Nanobody design against 6-carboxy-5,6,7,8-tetrahydropterin synthase

The target is 6-carboxy-5,6,7,8-tetrahydropterin synthase from Planctomycetota.

Target sequence: MFTISVETHFQASHQLTLPDGSKEPVHNHDWVVTASLSSEKLNNMGVVMDFHTLKAMVDKTVAGFDNTALDNISYFQQNNPSAENVAKYIYDKLRNELHEGVKLRSIRVVEEPGCSAKFRE

Starting nanobody, numbered sequentially along the chain: EVQLVESGGGLVQPGGSLTLSCAASGFTFSNIYMAWYRQAPGKKRELVAGVFSDGVTFYMDSVKGRFTISRDNAKNSVYLQMNSLRAEDTAVYYCAAIDLGGDYRTYWGQGTLVTVSS

Folding the sequences together gives this model.
């Protein structure tokens, strides 16, 4: 089993809705995303996937987040834009772009240094 | 047999423009990621720009706003319009095709040299 990882980042604000329906203050972060991919075999270059290609796929997935308020994205109007839900969103979107020979292992999202959430199945 | 043939490289002054072309053959266009990479002397090959089969594009940060990638699926071709060229853009540029629907095999062209010099 081989595992590769790539990292990208985006800047976005988010505002969480409390259980009583009130909203926390808007917070802006430099979000860091790590995608980890695994495979049992290598391609004709001896790799799971070119790192730059995987990074481009992750960048495609998060392209709509950069320099935005996550609250304005339709998914996050139905799902609080917590680090956990951001990680799950990215995971689900990227998995749909991958074939069955490669497994998306996890998505880790760092909201600020030392504060992360990870989603996996 | 998969083949990728680049053209359009050359010598250009800073601030100038070039268009690179890549003609591809020997595969179907279902789920093929087409990309331009470059390798400067003494450096690793790096992804410059890519375009997915659905038309979504990617650019490395240093070329955003200056370079444009496009593809013509009817002609099996991919293009890189390079504007506002800088000395740091000097490199051999390679066309690549990655089969995202199969086993992620990568096919490379022979490369075309771009030199940005006064």
């Amino acid at each position: 089993m081989f595992t590769i990882s790539v990292e990208t980042h985006f800047q976005a604000s988010h505002q969480l809705t409390l259980p009583d329906g009130s909203k926390e203050p808007v917070h802006n972060h430099d979000w860091v995303v790590t995608a980890s991919l695994s495979s049992e075999k290598l391609n004709n270059m001896g790799v799971v996937m070119d790192f730059h290609t995987l990074k481009a796929m992750v960048d495609k997935t998060v392209a709509g987040f950069d320099n935005t308020a996550l609250d304005n994205i339709s998914y996050f109007q139905q799902n609080n834009p917590s680090a956990e839900n951001v990680a799950k969103y990215i995971y689900d979107k990227l998995r749909n772009e991958l074939h069955e020979g490669v497994k998306l292992r996890s998505i880790r999202v760092v909201e600020e240094p030392g504060c992360s959430a990870k989603f996996r199945e | 047999e998969v083949q990728l043939v680049e053209s359009g490289g050359g010598l250009v002054q800073p601030g100038g423009s070039l268009t690179l072309s890549c003609a591809a053959s020997g595969f179907t266009f279902s789920n093929i990621y087409m990309a331009w990479y470059r390798q400067a002397p003494g450096k690793k090959r790096e992804l410059v720009a890519g375009v997915f089969s659905d038309g979504v594009t990617f650019y490395m940060d240093s070329v955003k706003g200056r370079f444009t990638i496009s593809r013509d699926n009817a002609k099996n071709s991919v293009y890189l319009q390079m504007n506002s060229l800088r000395a740091e853009d000097t490199a051999v540029y390679y066309c690549a095709a990655i089969d995202l629907g199969g086993d992620y095999r990568t096919y490379w062209g022979q490369g075309t040299l771009v030199t940005v010099s006064s």

All structures here, and all verdicts on whether binding rises, falls or holds steady, come from computation rather than measurement.

Problem 1. The starting nanobody serves as the template, meaning the best design so far. Its CDR3 residue D103 only grazes target H99. What does the substitution D103N do?

Solution. The modelled interface is essentially unchanged, and the template keeps D103. The candidate has no reliable pose, but the charge here seems to matter little.

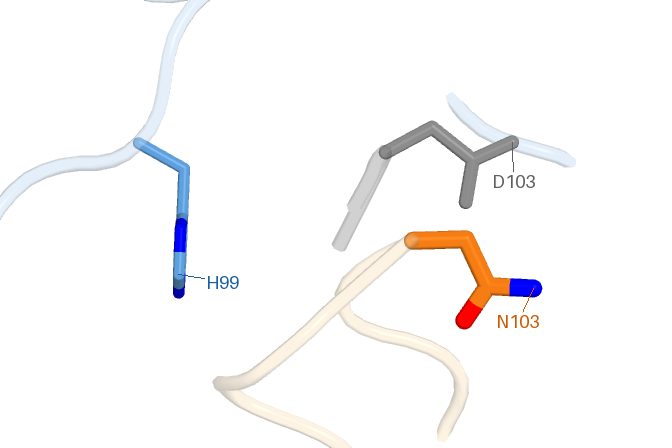
D103N near target H99, with the old side chain in gray, the new one in orange and the target residue in blue. In every panel, a dashed line is a polar contact in that particular model; the text goes by what most predictions agree on, which may be fewer bonds.

Problem 2. Y104, in the binder's CDR3, lies against target M49, H99 and V102 and hydrogen-bonds to the H99 backbone. How does Y104V fare?

Solution. The modelled interface deteriorates, so Y104 stays. Valine's contacts are uncertain, but it is probably too short to cover this patch, and its side chain cannot hydrogen-bond.

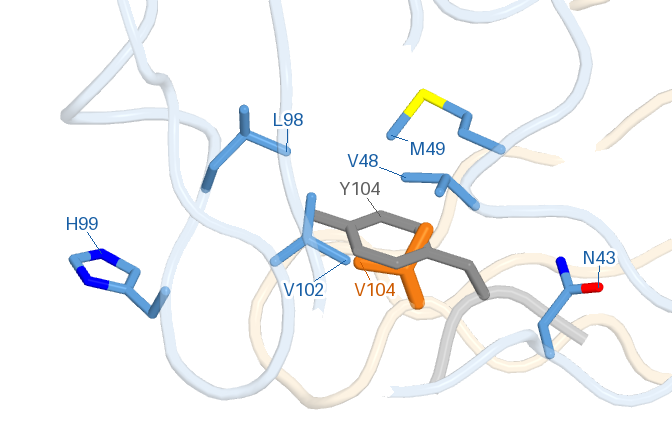
Y104V with target M49, H99 and V102.

Problem 3. In the binder, D54 of CDR2 forms a salt bridge with target K60, and the backbone of G102 in CDR3 hydrogen-bonds to target H99. What follows from D54I+G102S?

Solution. The pair worsens the modelled interface and is dropped. No dependable pose emerges. Isoleucine cannot form a salt bridge, and serine may restrict a backbone shape that glycine allows, so either could be responsible.

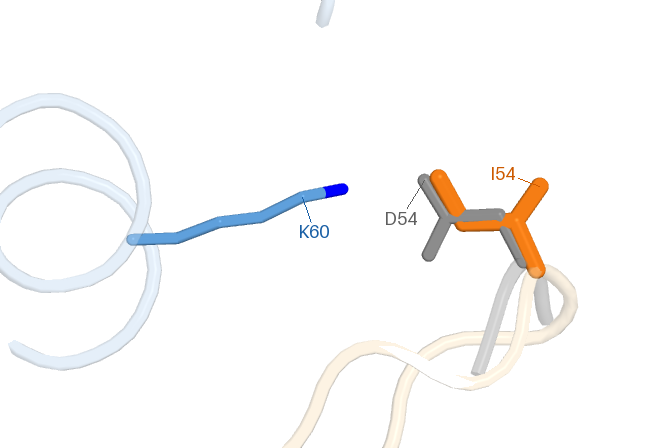
D54I laid onto the template's pose, beside target K60.

Problem 4. Y104E puts an acid in place of the binder's ring against target M49, H99 and V102. What happens?

Solution. The modelled interface deteriorates, and the template stands. Glutamate cannot be placed with confidence, but its charge probably suits the nonpolar methionine and valine poorly.

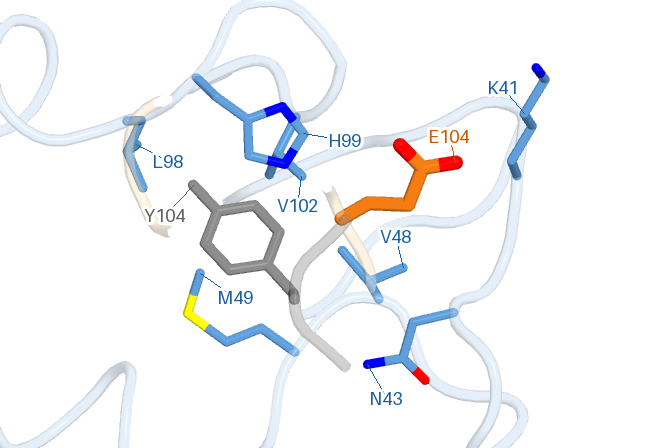
Y104E with target K41, M49, H99 and V102.

Problem 5. Binder V56, in CDR2, rests on target K60, while binder Y104 covers the patch around target M49. How does V56G+Y104W compare with the template?

Solution. This candidate gives a poorer modelled interface and is set aside. Its contacts are unresolved. Glycine removes the side chain that met K60, and tryptophan may fit less well than tyrosine, but the effects cannot be separated.

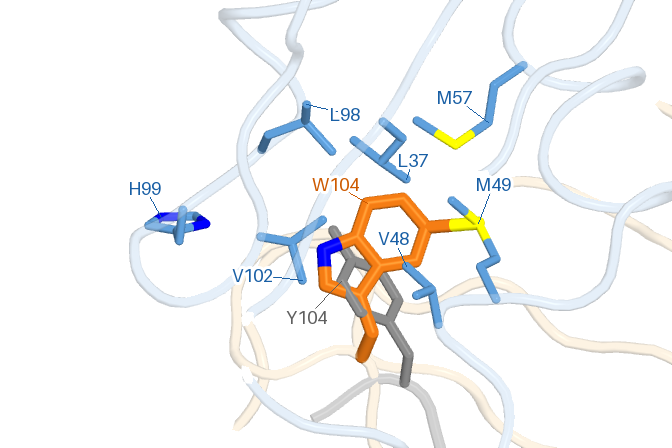
Y104W among target L37, M49, M57, H99 and V102.

Problem 6. In the binder's CDR3, R105 brushes target N44, while T106 hydrogen-bonds to N44 through its backbone and touches target M45. What comes of R105F+T106P?

Solution. The modelled interface deteriorates, and neither substitution is kept. The pose is uncertain. Proline lacks an amide hydrogen and constrains the chain, which could disrupt the bond to N44, though phenylalanine may contribute too.

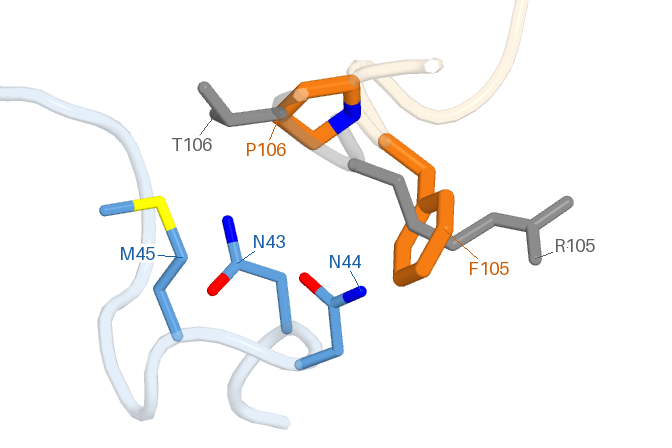
R105F+T106P beside target N43, N44 and M45.

Problem 7. F52, in the binder's CDR2, sits against A56, M57 and K60 on a target helix. What is the effect of F52M?

Solution. With methionine the modelled interface worsens, so F52 remains. No new contacts can be assigned, but a flexible nonpolar chain seems a poor replacement for a broad, rigid ring.

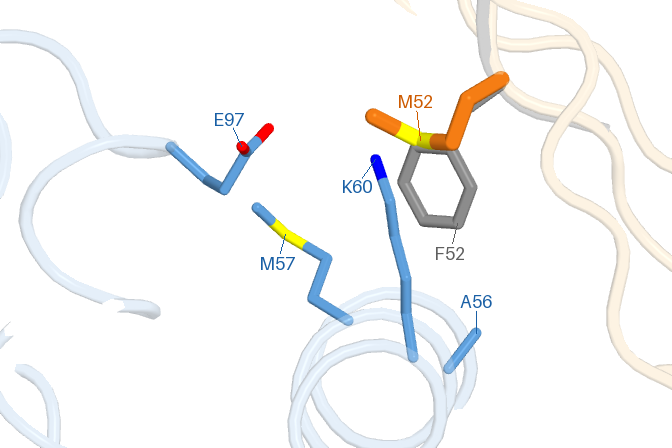
F52M laid onto the template's pose, with target A56, M57, K60 and E97.

Problem 8. Binder V56 touches target K60, and binder T106 meets target N44 and M45. What happens when V56S+T106S shrinks both?

Solution. The modelled interface deteriorates, leaving the template as it is. Without a trustworthy pose, one can only infer that lost nonpolar surface loosens packing at either or both sites.

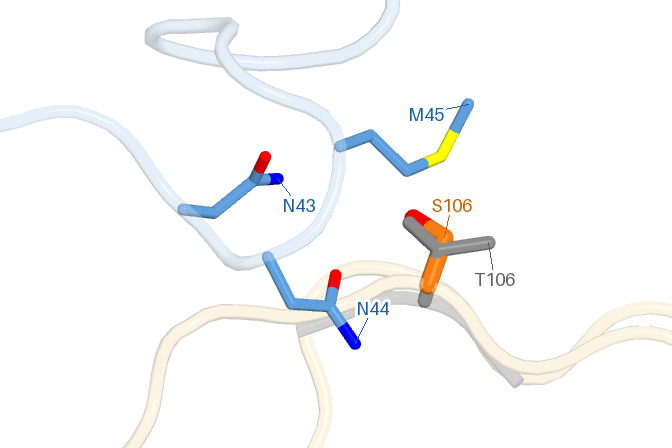
T106S laid onto the template's pose, with target N43, N44 and M45.

Problem 9. F52D+T106I changes the binder's ring on target A56, M57 and K60, along with its threonine by target N44 and M45. How does the candidate fare?

Solution. Its modelled interface is worse, and it is discarded. The pose is unclear. Aspartate might attract K60 but probably cannot replace the ring's packing, and isoleucine's share is unknown.

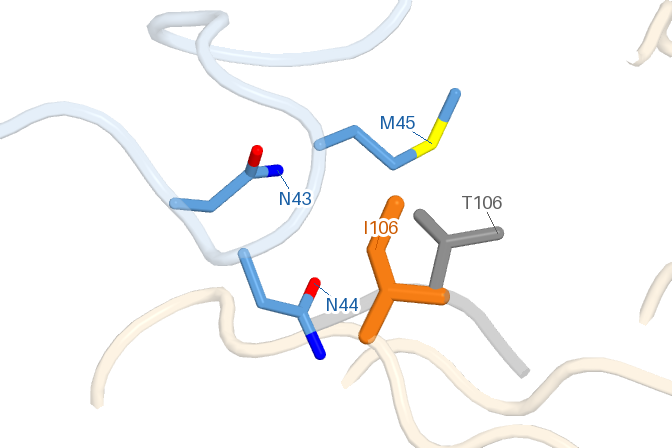
T106I beside target N43, N44 and M45.

Problem 10. Binder F52 lies on the target helix, and binder Y104 on target loop residues M49, H99 and V102. What does F52L+Y104R do?

Solution. The modelled interface deteriorates, so both rings stay. The candidate cannot be reliably positioned. Leucine may cover less of the helix, and arginine may bring an unwelcome charge to a largely nonpolar patch.

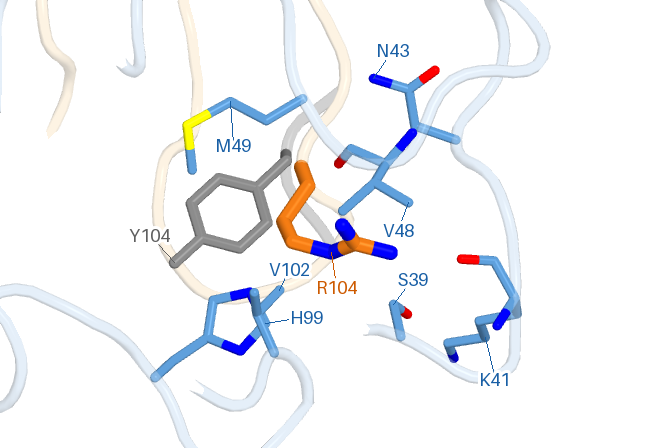
Y104R laid onto the template's pose, with target K41, M49, H99 and V102.

Problem 11. What does F52L do alone, at the binder's contact with target A56, M57 and K60?

Solution. It too worsens the modelled interface and is not kept. Leucine's contacts are uncertain, but together with methionine's result this suggests that the site prefers an aromatic shape over nonpolar character alone.

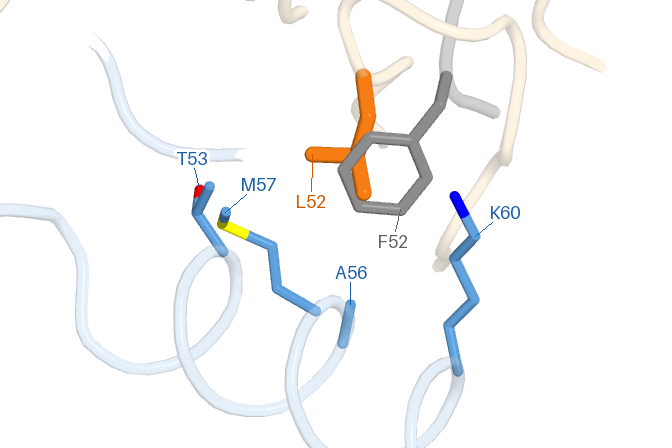
F52L with target T53, A56, M57 and K60.

Problem 12. The binder's D54 pairs with target K60, and its G102 backbone bonds to target H99. What follows from D54S+G102Y?

Solution. The modelled interface deteriorates, and the template is retained. No firm pose is available. As with D54I+G102S, the cause could be the lost charge, the lost glycine or both.

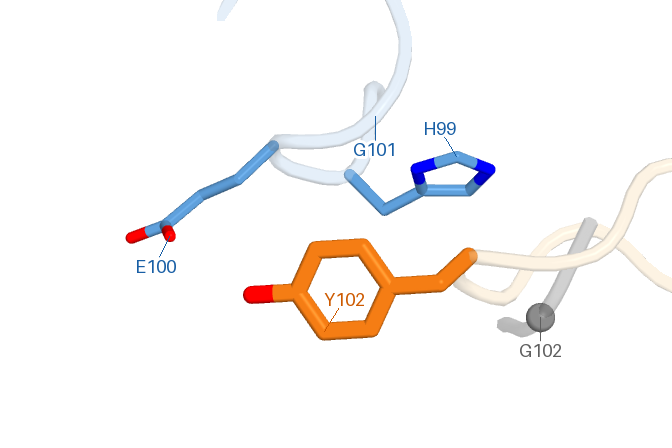
G102Y laid onto the template's pose, with target H99, E100 and G101.

Problem 13. Binder Y33, in CDR1, touches target T53, and binder F58, in CDR2, lies against target A56 and D59. How does Y33F+F58D compare?

Solution. The modelled interface improves greatly, and this candidate becomes the template. F33 touches target A56 as well as T53, and the backbone of binder G101 gains a hydrogen bond to target H99. D58 still meets A56 but sits near the like charge of target D59, so its contacts do not explain the gain. Shedding the hydroxyl may let F33 settle against the helix, though neither substitution can be credited alone.

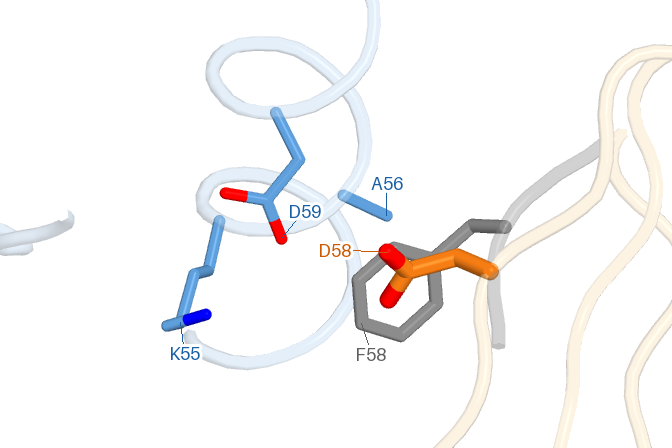
F58D with target K55, A56 and D59.

Problem 14. Binder D58 now touches target A56 close to D59, while binder T106 meets target N44 and M45. What does D58F+T106Y do?

Solution. The modelled interface deteriorates, so D58 and T106 stay. F58 touches A56, and Y106 keeps threonine's contacts while reaching target D50 and hydrogen-bonding to target T53. Binder Y104 also gains target L98. However, binder F33 loses A56, and binder G102 loses its bond to target H99. The larger side chains may shift the binder at a cost that outweighs the additions.

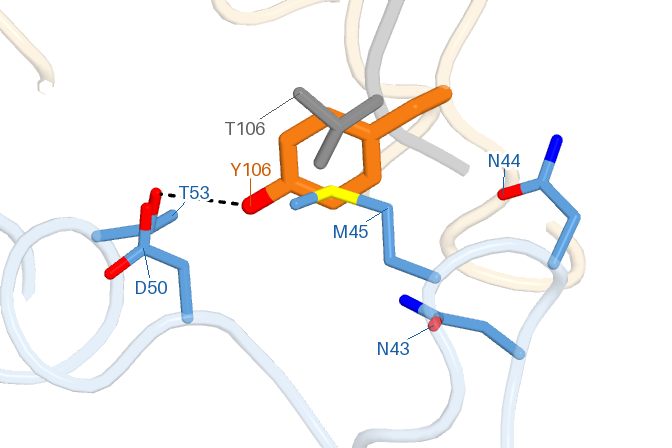
T106Y with target N44, M45, D50 and T53.

Problem 15. In the current template, CDR3 residue R105 rests against target N44. What is the effect of R105N?

Solution. The modelled interface improves, and R105N joins the template. Asparagine keeps the contact and adds a hydrogen bond to the N44 backbone. Its short, neutral amide probably suits this loop better than arginine's long, charged chain.

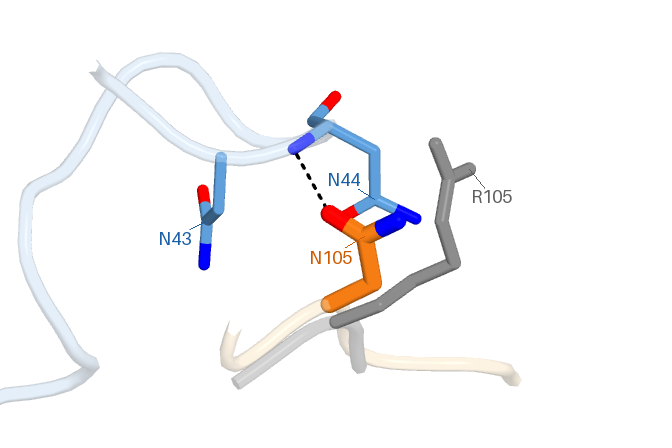
R105N beside target N43 and N44.

Problem 16. Binder D58 touches target A56 near D59. Binder Y104 lies on target M49, H99 and V102, hydrogen-bonds to the H99 backbone, and bonds through its own backbone to target N43. How does D58L+Y104F fare?

Solution. The modelled interface deteriorates sharply, and the pair is rejected. L58 touches A56 without the charge conflict, but binder F33 loses A56. F104 keeps N43, M49 and V102 and gains target L98, yet loses both its packing and its hydrogen bond with H99. The missing hydroxyl is a plausible cause, although leucine may share the blame.

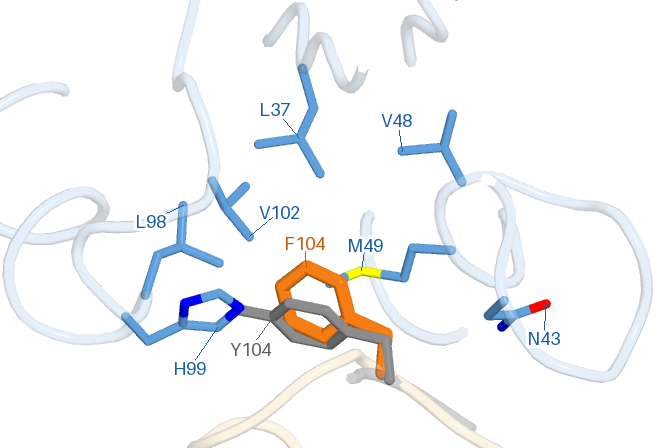
Y104F with target N43, M49, L98, H99 and V102.

The best design overall carries Y33F+F58D+R105N. Its modelled interface is far better than the starting one and is predicted with moderate confidence.

Final sequence: EVQLVESGGGLVQPGGSLTLSCAASGFTFSNIFMAWYRQAPGKKRELVAGVFSDGVTDYMDSVKGRFTISRDNAKNSVYLQMNSLRAEDTAVYYCAAIDLGGDYNTYWGQGTLVTVSS

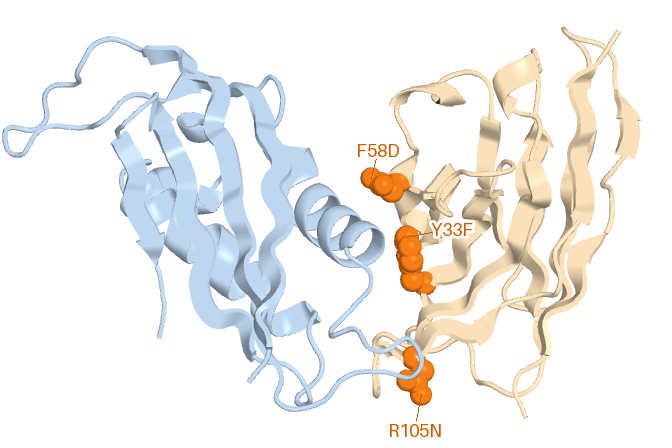
The whole final complex, with the target in pale blue, the binder in pale orange and the side chains that differ from the start as orange spheres.

Against the target helix, the predictions favor phenylalanine at binder position 52, with D54 and V56 kept beside target K60. They also favor F33 together with D58: both candidates that make position 58 nonpolar again lose the contact between F33 and target A56, though each carries another substitution. Binder framework residues Y37 and L47, which meet target D50 and H52, are untested.

Against the target loops, the predictions favor tyrosine at binder position 104, offering both a ring and a hydroxyl, and asparagine at 105. Binder G101, G102 and T106 supply backbone hydrogen bonds to target H99 and N44. The predictions argue against nonaromatic replacements at 52 and 104 and, on evidence from paired substitutions only, against disturbing binder D54, V56, G102 or T106.